The target is a restriction endonuclease from Bacillales, possibly a single domain of it: MIYKDNFFAVAECKRYSKTNKVTRPDIQKFHSAIIDCKADKGFFITTGEFTKYAESYVLDKPIKLINGEKLVEMIQHGTKFGANSYMKNLLE

The starting binder is a nanobody, numbered sequentially along its chain: QVKLEESGGGSVQTGGSLRLTCAASGRTVSSFLTGWFRQAPGKEREFVSGITHTGGITGYADSVKGRFTISRDNAKNTVDLQMNSLKPEDTAIYYCAAEDLIGNLRRPDWYDYWGQGTQVTVSS

Modelled complex:
Amino acid sequence: MIYKDNFFAVAECKRYSKTNKVTRPDIQKFHSAIIDCKADKGFFITTGEFTKYAESYVLDKPIKLINGEKLVEMIQHGTKFGANSYMKNLLE
Amino acid sequence: QVKLEESGGGSVQTGGSLRLTCAASGRTVSSFLTGWFRQAPGKEREFVSGITHTGGITGYADSVKGRFTISRDNAKNTVDLQMNSLKPEDTAIYYCAAEDLIGNLRRPDWYDYWGQGTQVTVSS
Repeated sequence: MIYKDNFFAVAECKRYSKTNKVTRPDIQKFHSAIIDCKADKGFFITTGEFTKYAESYVLDKPIKLINGEKLVEMIQHGTKFGANSYMKNLLE
Repeated sequence: QVKLEESGGGSVQTGGSLRLTCAASGRTVSSFLTGWFRQAPGKEREFVSGITHTGGITGYADSVKGRFTISRDNAKNTVDLQMNSLKPEDTAIYYCAAEDLIGNLRRPDWYDYWGQGTQVTVSS
């Protein structure tokens, strides 16, 4: 649960499964949690990947997805201004 | 880091066509969401079209569906908006925008990178 400058965000982390990607039902449960918490945005983070159906699902939802490749990039290079101003705001 | 430049704007008559190009530098267009937005005088910036970086999934505003087509060219590092059957109400400054994370295509406040815009004018 993350609060910054009248901005309420939640995050969920799912450990990478070598055989399983994060699926649309996983994201749908998270979307319900966002609604229940009355959050403005959610970040779903995985060390692995998302299915294309999970990715399609979020295109009209208040959810951003961070896969393992993007997570490593963020860790290795810190928070870039261009990478995501929301993530920079969350970390400050 | 990511720099976006729009081109292809101009003046056309009703029924005409224009092709807008968003050229990216610093990063590849396959690494971010790209959206086209427009702003007419006295109005708020509104979503026109968007394309995801992972699967070529596209979105369109209802007002442009069937007339506009968004496409990505990874080799040229561009995202294009082909605009056909143009109408006077399409007159606006068109902006290209980019976002690293997969998420909502339609909200301008969800995009971190913006071009400077290109004017499209459609006359009667």

All structures and effects on binding described here come from computed models of the complex, not from measurements.

What do the CDR3 mutations L101D, L105I and D109F do to the starting design?

They are predicted to destabilize the complex. Binder Leu101 originally lies against target Lys64, Ile66 and Lys70, and Leu105 against target Leu59, while Asp109 has no steady partner. The variant cannot be placed reliably, so the cost of putting a charge beside Ile66 is only one possible explanation.

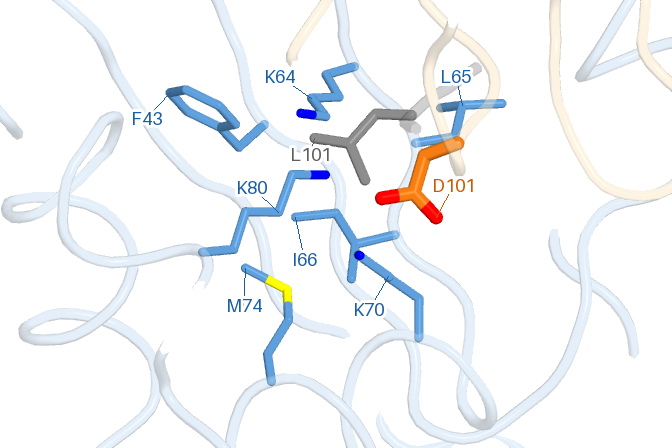
L101D near target Lys64, Ile66 and Lys70, with the old side chain gray, the new one orange and target residues blue. The close-ups each come from a single predicted structure, whose polar contacts are dashed; some don't hold up in repeat predictions, and the text doesn't count them.

How does T54S in CDR2 fare alongside L101F and G103F in CDR3?

Predicted affinity falls, and the binding geometry becomes uncertain. Binder Thr54 normally hydrogen-bonds to target Glu55, and Gly103 grazes target Val58, Leu59 and Ile63. Two new rings may crowd CDR3 against the target.

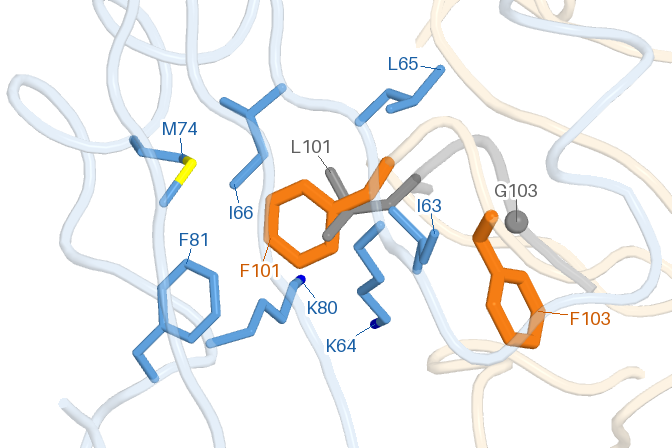
L101F and G103F near target Ile63, Lys64, Leu65 and Ile66.

What follows from combining I57L, L101A and Y113L?

Predicted binding is reduced, with no dependable model of the new contacts. In the starting binder, Ile57 rests on target Ser56 and Leu59, and Tyr113 brushes target Phe81. Alanine at 101 removes much of leucine's nonpolar surface, which may contribute.

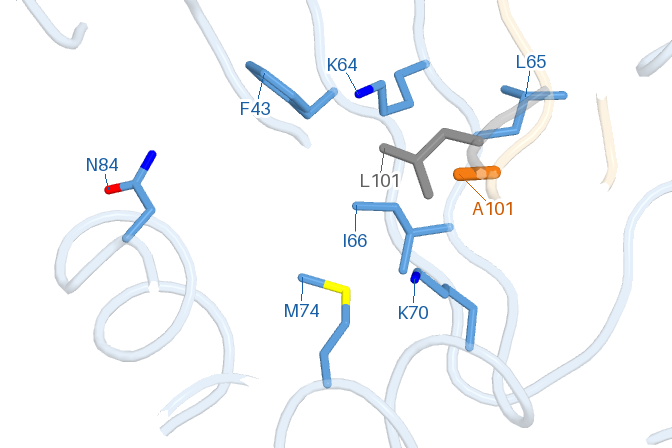
L101A near target Lys64, Ile66 and Lys70.

How does the complex respond to S31G, L101G and G103M?

This variant is predicted to bind more weakly, and its placement is unclear. Binder Ser31 in CDR1 only skims target Lys70, so likelier causes are the missing Leu101 side chain or the added bulk at 103.

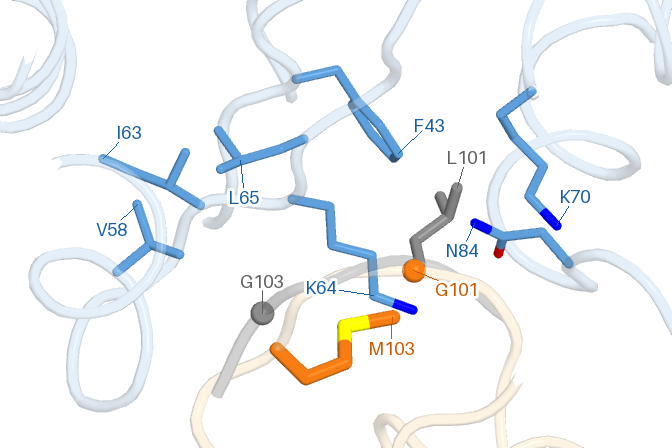
L101G and G103M overlaid on the earlier pose, near target Val58, Ile63 and Lys64.

What does N104S do on its own?

It is predicted to destabilize the complex. Binder Asn104 in CDR3 fits against target Leu59 and Asp60. Serine is also polar but may be too short to keep that fit, although no reliable structure confirms this.

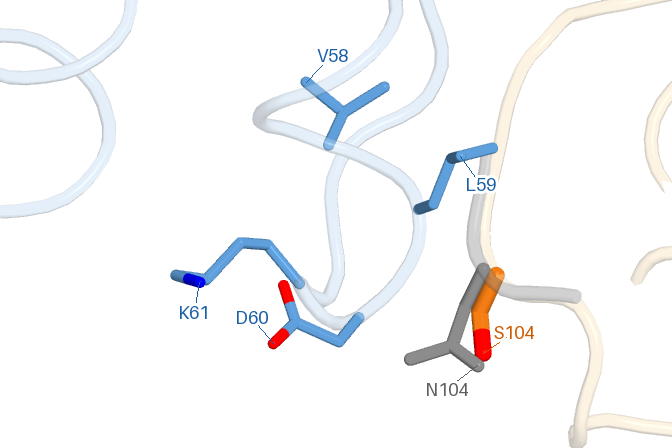
N104S beside target Val58, Leu59, Asp60 and Lys61.

And what of L105S, one residue along?

Predicted affinity falls. Binder Leu105 meets target Leu59 through both side-chain packing and a hydrogen bond between backbones. The new arrangement is unresolved, but a small polar serine would plausibly give up the leucine-to-leucine contact.

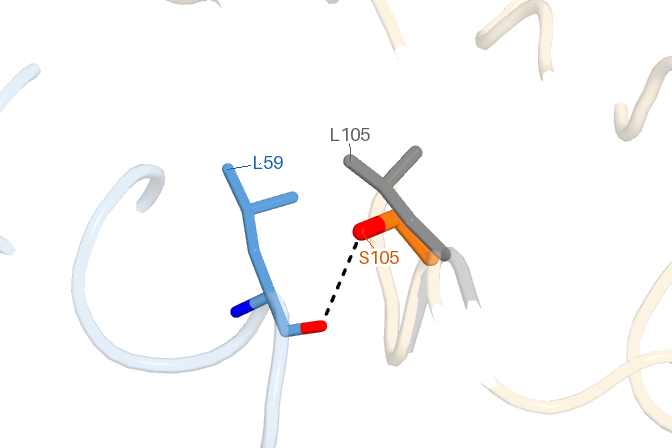
L105S beside target Leu59.

What happens when CDR3 receives I102Q, L105V and D109I?

Predicted binding is reduced, so the starting design remains the running best. Binder Ile102 lies against target Glu55 and Leu65 and pairs its backbone with that of Leu65. Polar glutamine may suit this spot poorly, and valine may reach target Leu59 less well, but the variant's model is too uncertain to tell.

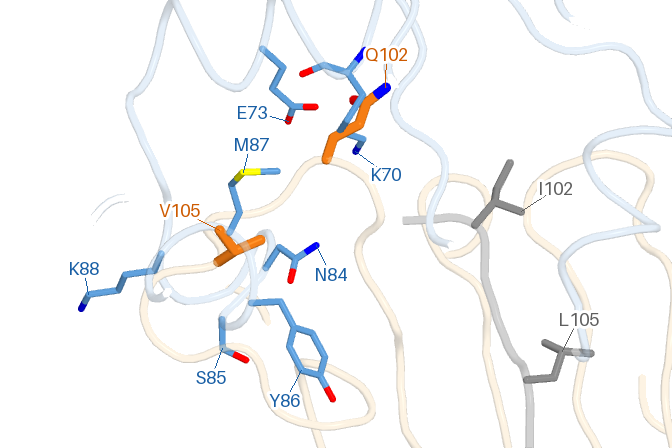
L105V and I102Q overlaid on the earlier pose, with target Lys70, Glu73 and Tyr86.

What comes of G55F, D100L and L105S together?

Predicted binding is improved, and all three mutations enter the running best. Binder Gly55 in CDR2 has no steady contact, whereas Phe55 spreads its ring over target Thr51, Lys52 and Glu55. Binder Leu100, like the aspartate it replaces, only grazes target Lys70, and Ser105 trades packing on target Leu59 for a further hydrogen bond to its backbone. Binder Ile57 and Asn104 also gain contact with target Lys52 and Lys61, respectively. Since L105S alone is unfavorable, the new ring is the likeliest contributor, though no trial isolates it.

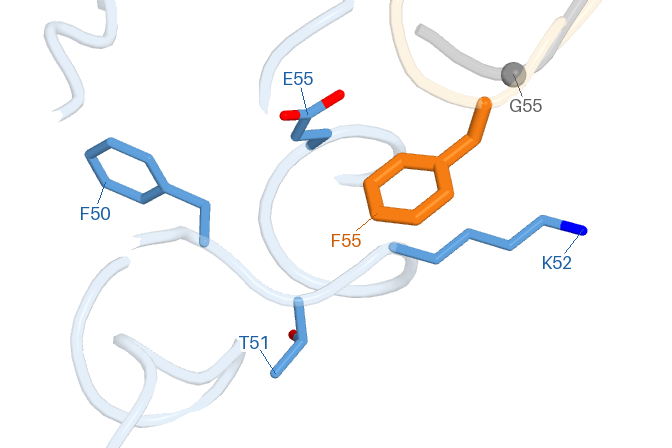
G55F beside target Phe50, Thr51, Lys52 and Glu55.

How does E99L in CDR3 affect this running best?

Predicted affinity rises sharply, and the mutation is carried forward. Binder Glu99 forms a salt bridge with target Lys64, while Leu99 has no steady target contact, so local contacts do not explain the gain. Elsewhere, binder Leu100 and Leu101 now reach target Leu90, and Ser31 gains a backbone hydrogen bond with target Lys70. The mutation may let the loop settle into better hydrophobic packing.

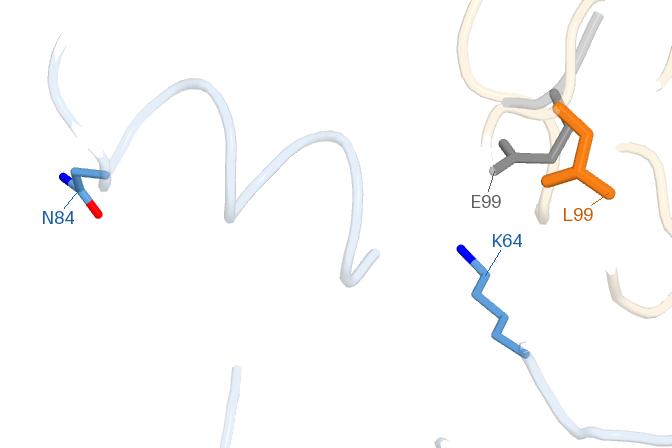
E99L with target Lys64 and Asn84.

What is the effect of R27F, L101E and S105A?

They are predicted to destabilize the complex severely, leaving no trustworthy pose. Binder Arg27 in CDR1 forms a salt bridge with target Glu73, despite the like charge of nearby Lys70, and phenylalanine cannot replace that link. Glutamate at 101 would also bring charge to target Ile66 and Leu90. Alanine at 105 could in principle keep the backbone bond to target Leu59.

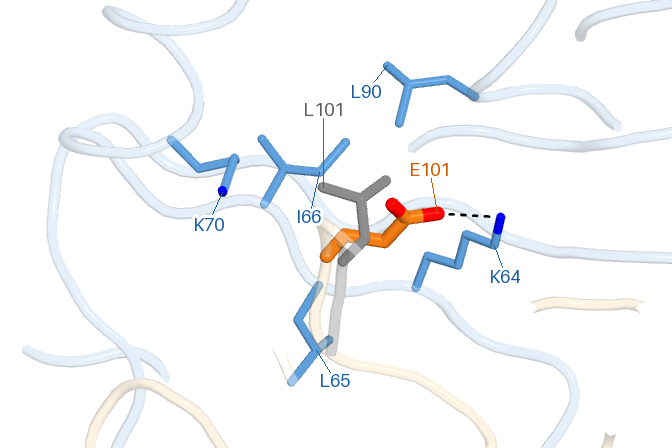
L101E near target Lys64, Ile66, Lys70 and Leu90.

Where do F55H, L100D and S105W leave the design?

Predicted binding is essentially unchanged, and the running best stays. Binder His55 still covers target Thr51 and Lys52 and hydrogen-bonds to Glu55. Binder Asp100 gives up target Leu90 but forms a salt bridge with Lys70, while Trp105 leans on target Leu59. These new contacts may be offset by the binder's loss of the Arg27 salt bridge, the Ser31 hydrogen bond and Ile57's contact with Leu59.

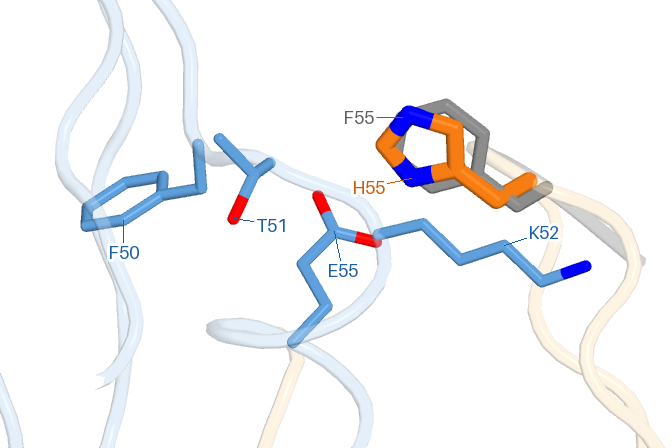
F55H beside target Phe50, Thr51, Lys52 and Glu55.

Does T54Y in CDR2 shift the prediction?

The variant is predicted to bind more weakly. Binder Thr54 both touches and hydrogen-bonds to target Glu55, whereas the longer tyrosine bonds to target Glu69 instead. Backbone hydrogen bonds linking binder Ser31 and Leu100 to target Lys70 disappear, as does Ile57's contact with target Leu59, suggesting that the ring displaces the binder.

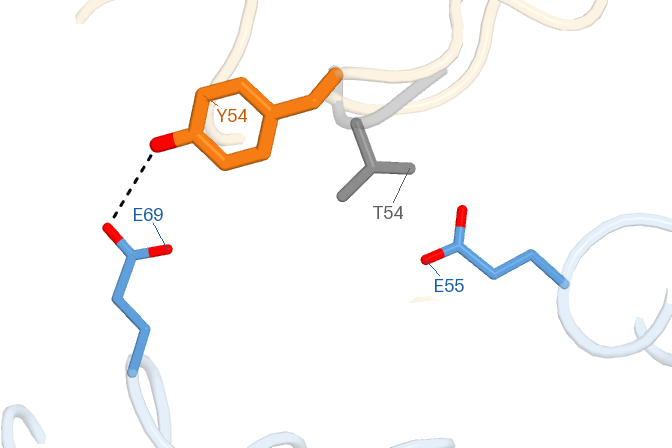
T54Y with target Glu55 and Glu69.

How does a trial of L33D, L101Y and S105T turn out?

Predicted affinity falls steeply. Binder Tyr101 gains a hydrogen bond to target Tyr86 but loses leucine's hold on Lys64 and Ile66. Binder Asp33 loses a light touch on target Leu59, while Thr105 keeps its backbone bond. Binder Thr52 and Leu100 also part from target Leu59 and Leu90, respectively. The new polar link apparently cannot repay the lost packing.

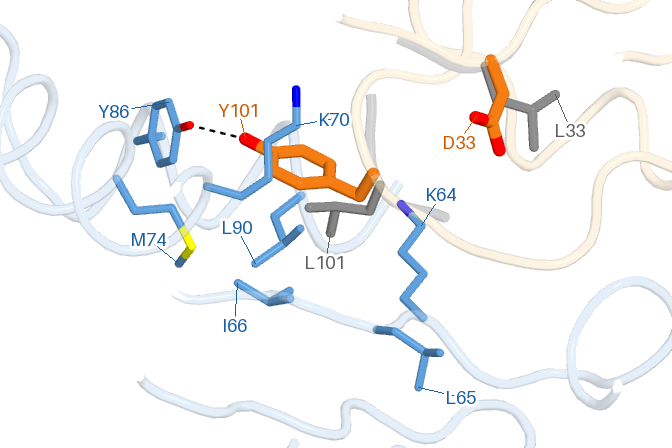
L101Y and L33D with target Lys64, Ile66, Tyr86 and Leu90.

What about R27F with L100V and L101W?

Predicted binding is greatly reduced, and the variant has no clear placement. The binder loses the arginine that pairs with target Glu73, and both leucines that meet target Leu90 change shape. Valine may be too short or tryptophan too bulky, but the effects cannot be separated.

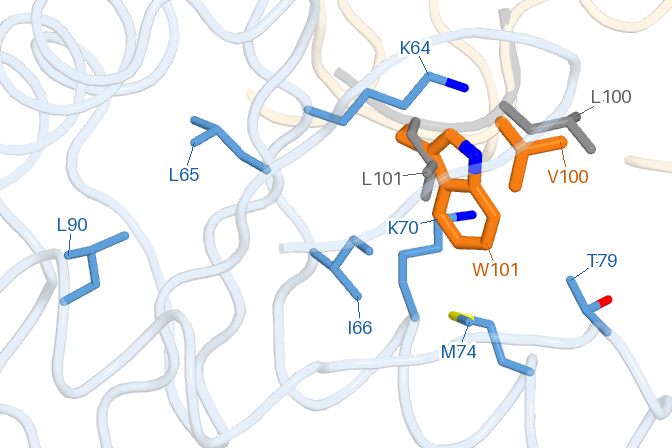
L101W and L100V near target Ile66, Lys70 and Leu90.

What does N104F alone bring?

It is predicted to destabilize the complex strongly. In the running best, binder Asn104 nestles against target Leu59, Asp60 and Lys61 and hydrogen-bonds to the backbone of the latter two. Phenylalanine cannot make those bonds, and its position is uncertain. Taken with N104S, this suggests that both the size and the polarity of the amide matter.

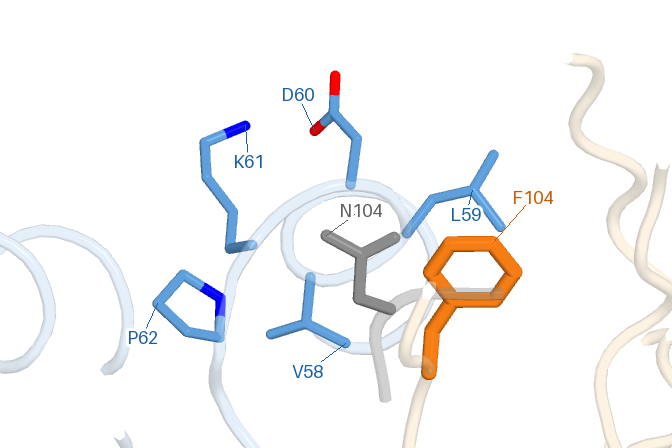
N104F beside target Leu59, Asp60, Lys61 and Pro62.

How do I57V, L101F and D112S compare with the running best?

Predicted affinity falls. Binder Val57 keeps most of isoleucine's contacts but misses target Glu55, and Ser112 loses a faint contact with target Asn89. Binder Phe101 retains target Lys64 and Leu90 but not Ile66 or Lys70. The binder's Ser31 hydrogen bond and Leu100 packing also go, perhaps because a flat ring fits here less well than branched leucine.

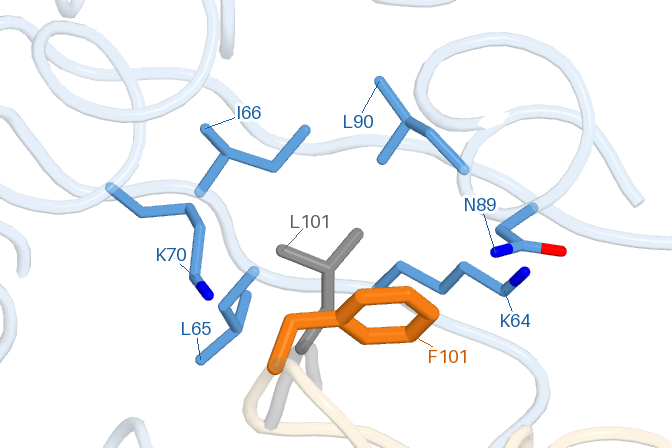
L101F near target Lys64, Ile66, Lys70 and Leu90.

The best design overall carries G55F, E99L, D100L and L105S. It is predicted to bind much more tightly than the start, with moderate confidence in its modelled interface: QVKLEESGGGSVQTGGSLRLTCAASGRTVSSFLTGWFRQAPGKEREFVSGITHTFGITGYADSVKGRFTISRDNAKNTVDLQMNSLKPEDTAIYYCAALLLIGNSRRPDWYDYWGQGTQVTVSS

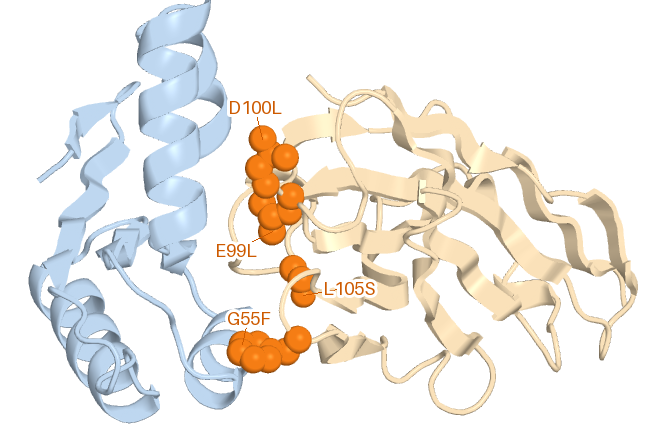
The final complex, with the target pale blue, the binder pale orange and side chains that differ from the start as orange spheres.

Against this target, the predictions favor an aliphatic stretch in CDR3: Leu100 on target Leu90, Leu101 on target Lys64, Ile66, Lys70 and Leu90, and Ile102 on target Leu65. Leucine is preferred to glutamate at 99, apparently for an indirect reason. Binder Asn104 supplies an amide for the target loop at Asp60 and Lys61, position 105 bonds to target Leu59 through its backbone with several different side chains, and the untested Trp110 covers target Lys41 and Pro62 through Lys64.

In CDR2, the models favor compact Thr54 at target Glu55, probably a ring at 55 over target Thr51 and Lys52, and Ile57 against the helix bearing target Leu59. In CDR1, Arg27 pairs with target Glu73.

The predictions argue against tyrosine at binder position 54, serine or phenylalanine at 104, and L105S by itself in the starting design. They also discourage bulk at 103 and every tested replacement of Leu101, although those mutations only ever appear alongside others.